# Tuning a minibinder against the ribonuclease VapC

The starting design is a 93-residue minibinder that lays its second and third helices against the bacterial ribonuclease VapC.

Target sequence: MYLADTNVISELMRPVPHAGVQRWADGLDHAAAFAASVVSFDEIIFGLTHKPRPNSLERFNVLAAHCVVLDVTETIARRAGEIRGLLAQRGKVCEQADMLIAATAQVHAITLVTRNVRDFDGCGIVMLNPFEAG

Starting binder: MTKEQFEELHKVATDLVEEAKGNNGEANESISEKQFALARLLRRLGMAEKNKKIRSLLKEIFTNLLMAVDAGGPASFPYYDKILKTVKEIEKQ

Modelled complex:
Amino acid sequence: MYLADTNVISELMRPVPHAGVQRWADGLDHAAAFAASVVSFDEIIFGLTHKPRPNSLERFNVLAAHCVVLDVTETIARRAGEIRGLLAQRGKVCEQADMLIAATAQVHAITLVTRNVRDFDGCGIVMLNPFEAG
Amino acid sequence: MTKEQFEELHKVATDLVEEAKGNNGEANESISEKQFALARLLRRLGMAEKNKKIRSLLKEIFTNLLMAVDAGGPASFPYYDKILKTVKEIEKQ
Repeated sequence: MYLADTNVISELMRPVPHAGVQRWADGLDHAAAFAASVVSFDEIIFGLTHKPRPNSLERFNVLAAHCVVLDVTETIARRAGEIRGLLAQRGKVCEQADMLIAATAQVHAITLVTRNVRDFDGCGIVMLNPFEAG
Repeated sequence: MTKEQFEELHKVATDLVEEAKGNNGEANESISEKQFALARLLRRLGMAEKNKKIRSLLKEIFTNLLMAVDAGGPASFPYYDKILKTVKEIEKQ
């Protein structure tokens, strides 16, 4: 099973997704569904509320009903804070949302699917960039 | 897929398509709840299904559900038709 980040989920919502993202989603025959973090739901609902588009909320709600939704538990929150603090010691300032997502992937031992692999450098997680996978 | 699982899928998909087409492809609260019910059922069945061909057909149903929601109105009808056709294809497996 894979954890899709916010950008991957948003791409899947487009009428014509990026070919690499579409191929990744089609290849999920070996994993019947993907997981999403509640943090991504926060980010997506913010975007849909800020710049509404016709049918986008309805489309997201149907997609969300199809996902395995992963909560931010105490264990995940503690791990995210640890990762962010360790990276800060090395001079890398990371977004809180990204570190919560990285910790979710790490705690559940699942691959993070993301466009922004550099944002997660040093987090100790396995990543896949479907925008560059071919 | 078990016979009971297929009968559930067939009923949930048929009830949605009949009601949605009866409302000219326009959503309402009842239709939206049926769309969510189908999406959740497809997730549950897909996660449990070991046959790759059946999993691919379940994914096709979900894709057409998303397309139907995005289109709305009469433009949604081809997508609802494809959902029912794909359900029938699963029966042949």

Binder F62, L65 and L66 cover a patch formed by target V62, L63 and H66. On one side, binder R55 and K59 hydrogen-bond to the target backbone between A25 and D29. On the other, binder V69 and D70 reach target E58 and N55. All structures and binding outcomes here are computed, and none comes from an experiment. Each candidate is built on the best design so far, called the reference, and compared with it.

## 1. F36G/G46D

In helix 2, F36 rests against target N61 and V62, while G46 has no stable partner. Predicted binding is improved, and both changes are kept.

G36 only grazes target A65, but D46 lies against target H30 and hydrogen-bonds along the H30–A32 loop. Securing that loop plausibly outweighs the lost aromatic contact, though neither change is tested alone.

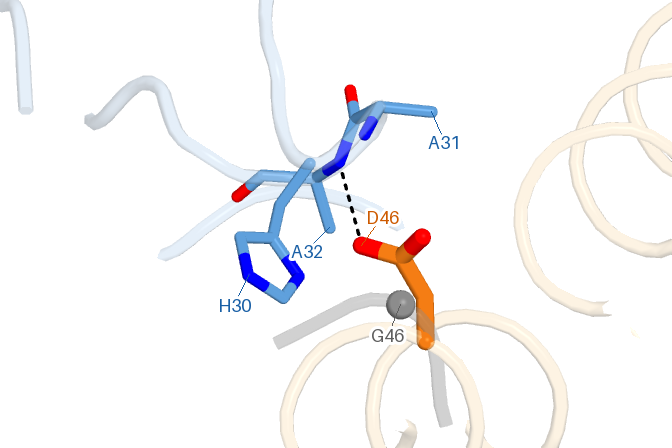
G46D beside target H30, A31 and A32, with the old side chain in gray, the new one in orange and target residues in blue. Here and below, any dashes link polar atoms that lie close in one sampled model; some don't hold up in repeat predictions, and the text doesn't count them.

## 2. A39H/M47S/V69H

Binder A39 touches target V62 and A65, M47 meets target H30 and A32, and V69 meets target E58 and R59. The candidate comes out far behind in the prediction.

It cannot be placed reliably on the target. The histidines may crowd sites suited to smaller side chains, but any of the three changes could be responsible.

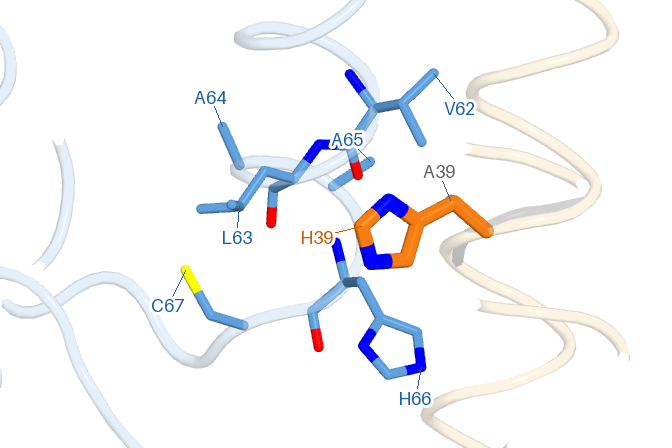
A39H overlaid on the reference pose, near target V62 through C67.

## 3. Q35H

Q35 in helix 2 only brushes target V62. This change brings a predicted gain and joins the reference.

H35 contacts target V62 and hydrogen-bonds to target E58, which also gains a hydrogen bond from binder S32. The imidazole probably helps by offering the carboxylate a donor and the valine a flat surface.

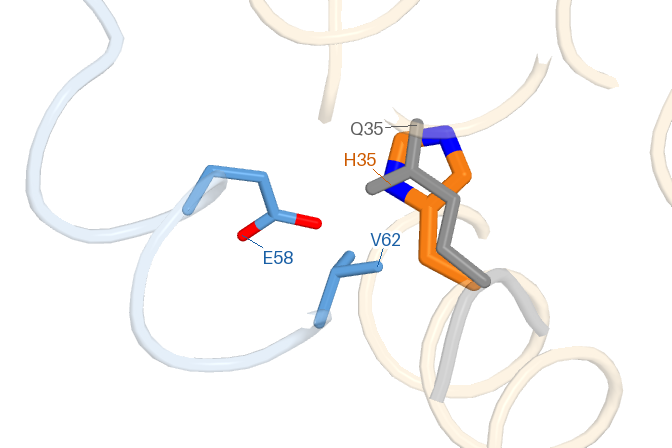
Q35H with target E58 and V62.

## 4. H35R/A39M/F62N

Binder H35 bonds to target E58, A39 sits against target V62 and A65, and F62 covers target V62, L63 and H66. Predicted binding is sharply reduced.

No dependable bound arrangement emerges. Asparagine probably strips hydrophobic cover from the central patch, and methionine may not fit where alanine does, but the effects cannot be separated.

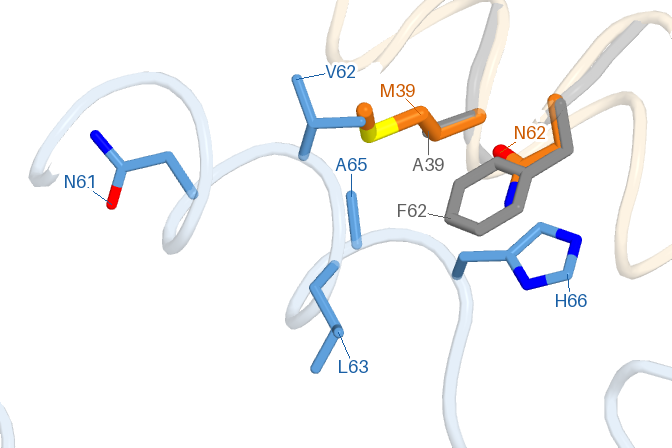
A39M/F62N overlaid on the reference pose, with target N61, V62, L63, A65 and H66.

## 5. R43K

R43 in helix 2 lies against target A32, H66 and C67. Predicted binding is essentially unchanged, so the reference keeps arginine.

Lysine holds the same neighbors and hydrogen-bonds to the backbone of target C67. Either long, positively charged side chain seems to serve.

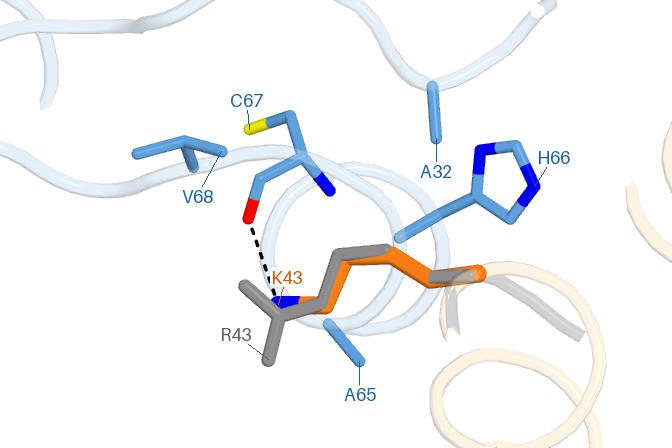
R43K among target A32 and A65 through V68.

## 6. D46Y

Binder D46 hydrogen-bonds along the target's H30–A32 loop. Replacing it causes a large predicted loss.

Tyrosine bonds to the backbone of target L28 and D29 instead, and the salt bridge from binder K59 to target D26 disappears. The bulky ring apparently cannot reproduce aspartate's close fit to the loop.

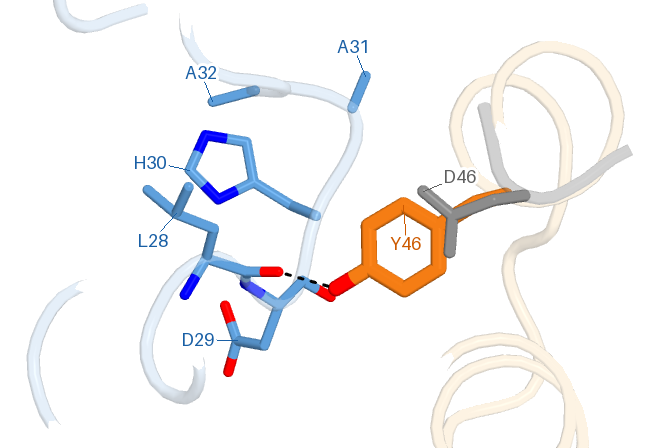
D46Y alongside target L28 through A32.

## 7. V69R

V69 in helix 3 nestles against target E58 and R59. The change is predicted to be severely damaging.

The complex is too uncertain for its contacts to be read. Although arginine could in principle pair with target E58, it may be too long here or be repelled by target R59.

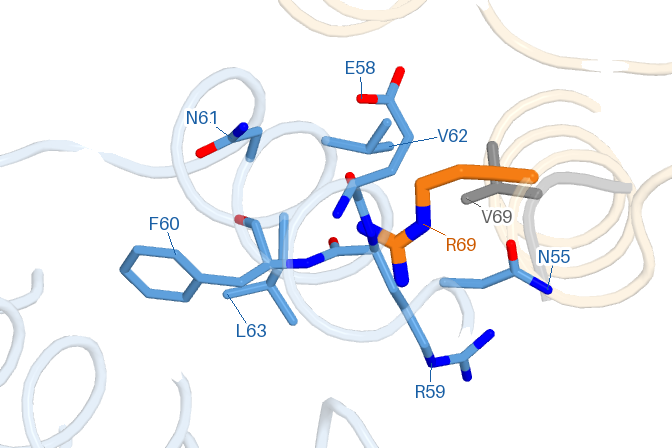
V69R overlaid on the reference pose, near target N55 and E58 through L63.

## 8. A39K/F62I

Binder A39 and F62 both touch target V62, with F62 extending to target L63 and H66. This pair falls far behind in the prediction.

No trustworthy placement is found. Lysine may push bulk and charge into a tight nonpolar site, while isoleucine lacks the ring's reach.

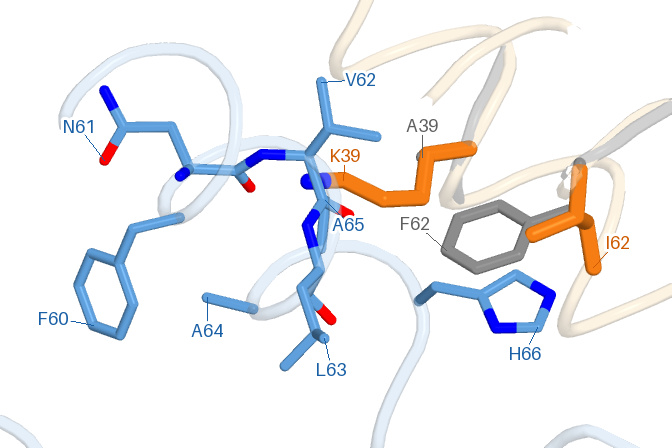
A39K/F62I overlaid on the reference pose, beside target F60 through H66.

## 9. H10L/R43Y/D46L

H10 in helix 1 makes no lasting target contact. Binder R43 touches target A32, H66 and C67, and D46 holds the target's H30–A32 loop. The result is a large predicted loss.

L10 stays out of the interface, Y43 meets target A33 and H66, and L46 merely skims target H66. Leucine's side chain cannot hydrogen-bond, so releasing the loop is a likely contributor. Binder K59 also loses its salt bridge.

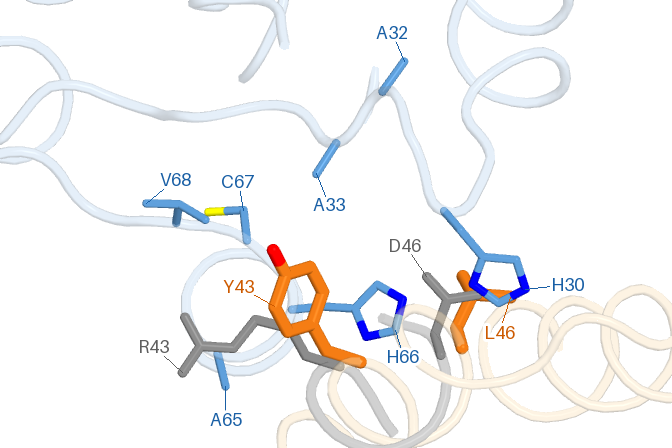
R43Y/D46L with target H30, A32, A33 and A65 through V68.

## 10. R40P/L66E/D70N

Binder R40 touches target A65, L66 covers target V62, and D70 engages target N55 and R59. Predicted binding is greatly reduced.

The binder docks differently, with P40 by target A33, E66 by target V69, and N70 along target V69–D71. Proline may distort helix 2, and glutamate is a poor match for the original nonpolar patch.

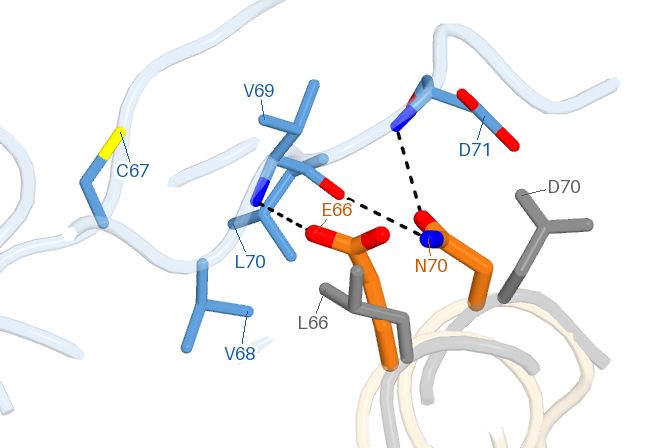
L66E/D70N with the old binder overlaid on the new pose, near target C67 through D71.

## 11. E49I

E49, in the loop after binder helix 2, has only glancing contact with target H30. This candidate comes out behind in the prediction.

Isoleucine finds no stable partner, while binder A39 loses target V62 and binder M47 loses target H30. The change may act indirectly by shifting helix 2.

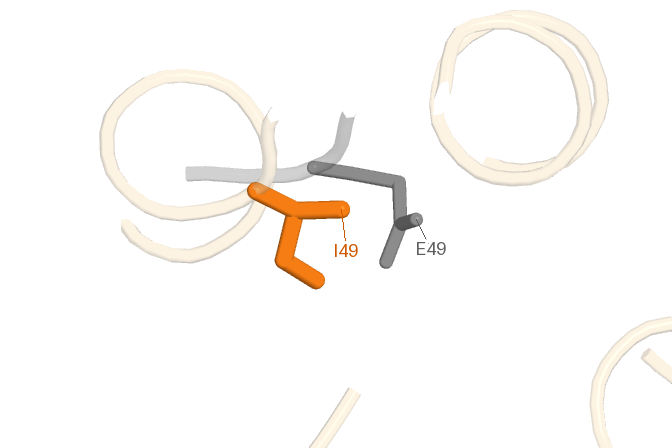
E49I, with no target residue close enough to be drawn.

## 12. L42S/R43K/R55I

Binder L42 grazes target H66, R43 meets target A32, H66 and C67, and R55 bonds to the backbone of target D29. Together the changes are predicted to be very damaging.

S42 and K43 hydrogen-bond to target H66 and C67, respectively. I55 still touches target H30 but loses the D29 bond, and binder K59's salt bridge goes too. Since R43K alone is tolerated, suspicion falls on the other two changes.

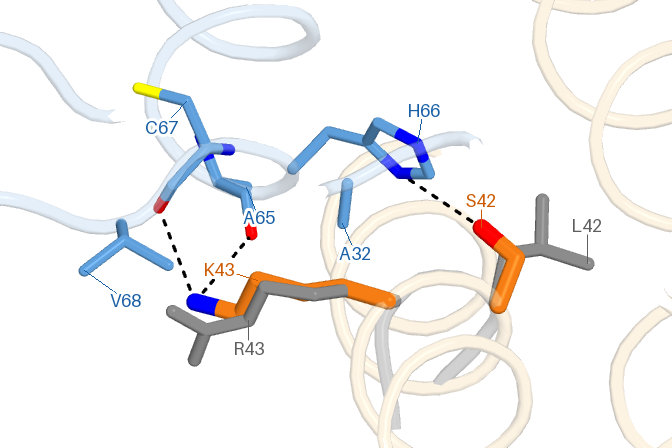
L42S/R43K near target A32 and A65 through V68.

## 13. R40I/R43K

In helix 2, R40 leans on target A65, and R43 on target A32, H66 and C67. Predicted binding drops steeply.

I40 still touches target A65 and K43 bonds to target C67, but binder A39 loses target A65 and binder K59 loses its salt bridge. R40I, alone or in combination, is the likelier cause, though its own contacts do not explain why.

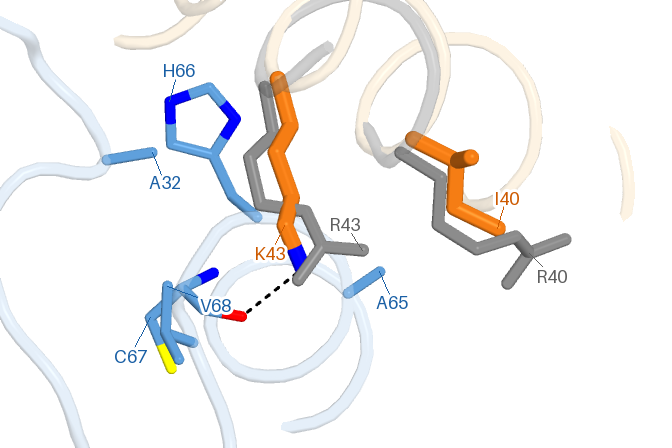
R40I/R43K beside target A32 and A65 through V68.

## 14. R43K/F62Y

Binder R43 contacts target A32, H66 and C67, while F62 covers target V62, L63 and H66. The pair is predicted to be advantageous, and both changes carry forward.

K43 again bonds to the backbone of target C67. Y62 keeps target V62 and H66 but not L63, and binder H35 loses target V62. Because R43K alone is neutral, tyrosine or the pairing probably supplies the gain, for reasons the contacts leave unclear.

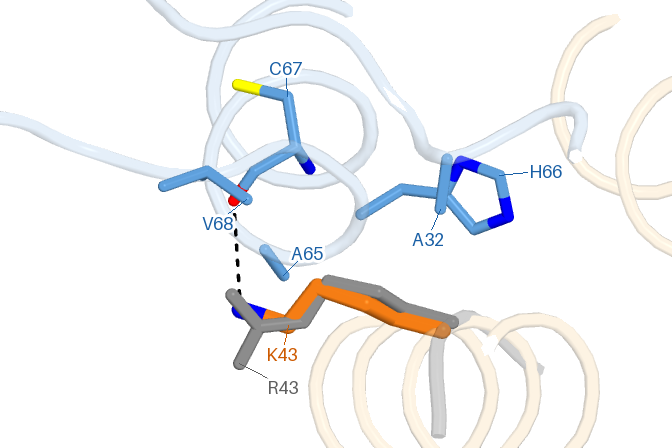
R43K with target A32, A65, H66, C67 and V68.

## 15. S32Q/E33K/G36V

Early in helix 2, S32 hydrogen-bonds to target E58, E33 has no regular partner, and G36 scarcely reaches target A65. The candidate comes out ahead in the prediction and becomes the reference.

Q32 keeps the bond and also lies against target E58, V36 meets target N61, and K33 stays uninvolved. The added surface may outweigh the contacts that binder A39 and R40 lose with target A65, but no single change can be credited.

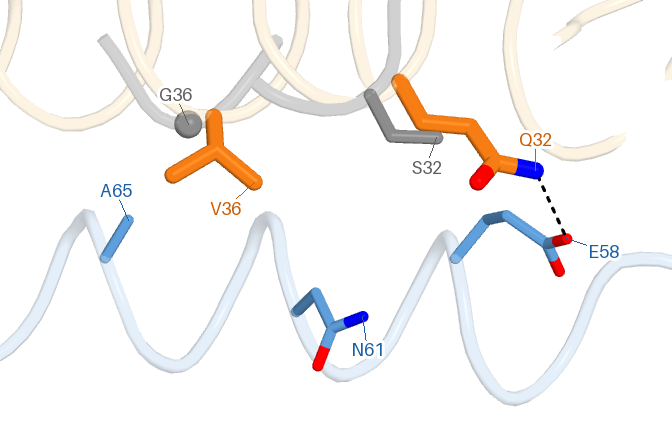
S32Q/G36V with target E58, N61 and A65.

## 16. V69K

Binder V69 touches target E58 and R59 and makes a backbone hydrogen bond to target N55. Lysine produces a large predicted loss.

The binder's position becomes uncertain. As with arginine and the histidine-containing candidate, a larger polar side chain seems to fit poorly here.

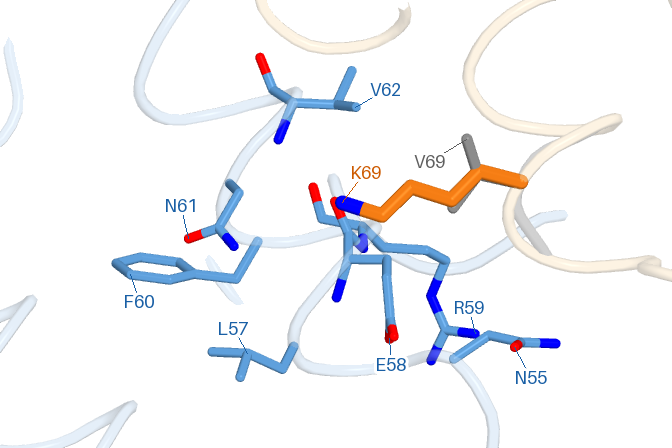
V69K overlaid on the reference pose, near target N55 and L57 through V62.

## What VapC wants from a binder

The best design is candidate 15, far ahead of the start in predicted binding and with a confidently modelled interface. It carries S32Q/E33K/Q35H/F36V/R43K/G46D/F62Y.

Final binder: MTKEQFEELHKVATDLVEEAKGNNGEANESIQKKHVALARLLKRLDMAEKNKKIRSLLKEIYTNLLMAVDAGGPASFPYYDKILKTVKEIEKQ

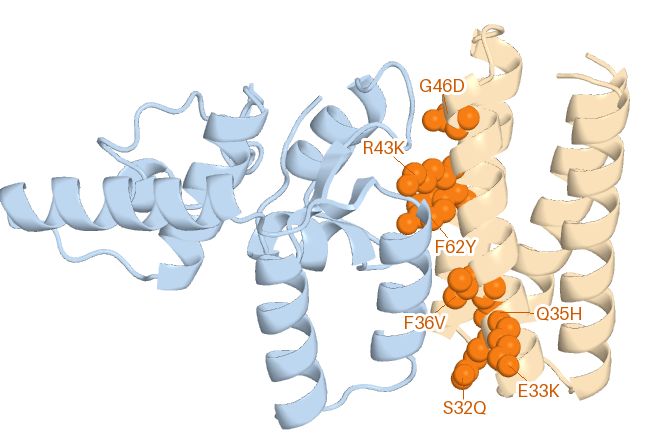
The final complex, with the target pale blue, the binder pale orange and side chains that differ from the start as orange spheres.

The predictions favor a largely nonpolar center over target V62 and H66: a small residue at binder position 39, an aromatic ring at 62, and the retained leucines at 65 and 66. Valine at binder position 36 reaches target N61, and valine at 69 suits target E58 and R59.

Around that center, they favor well-placed polar groups. Binder D46 holds the target's H30–A32 loop, hydrogen-bond donors at 32 and 35 face target E58, and lysine or arginine at 43 lies by target C67. Binder R55, K59 and D70 form salt bridges with target D29, D26 and R59, respectively.

The clearest things to avoid, judging by single changes to the binder, are tyrosine at 46, long positive side chains at 69 and isoleucine at 49. Enlarging A39, removing the ring at 62, or replacing R40 or R55 also accompanies large predicted losses, although that evidence comes only from combined changes.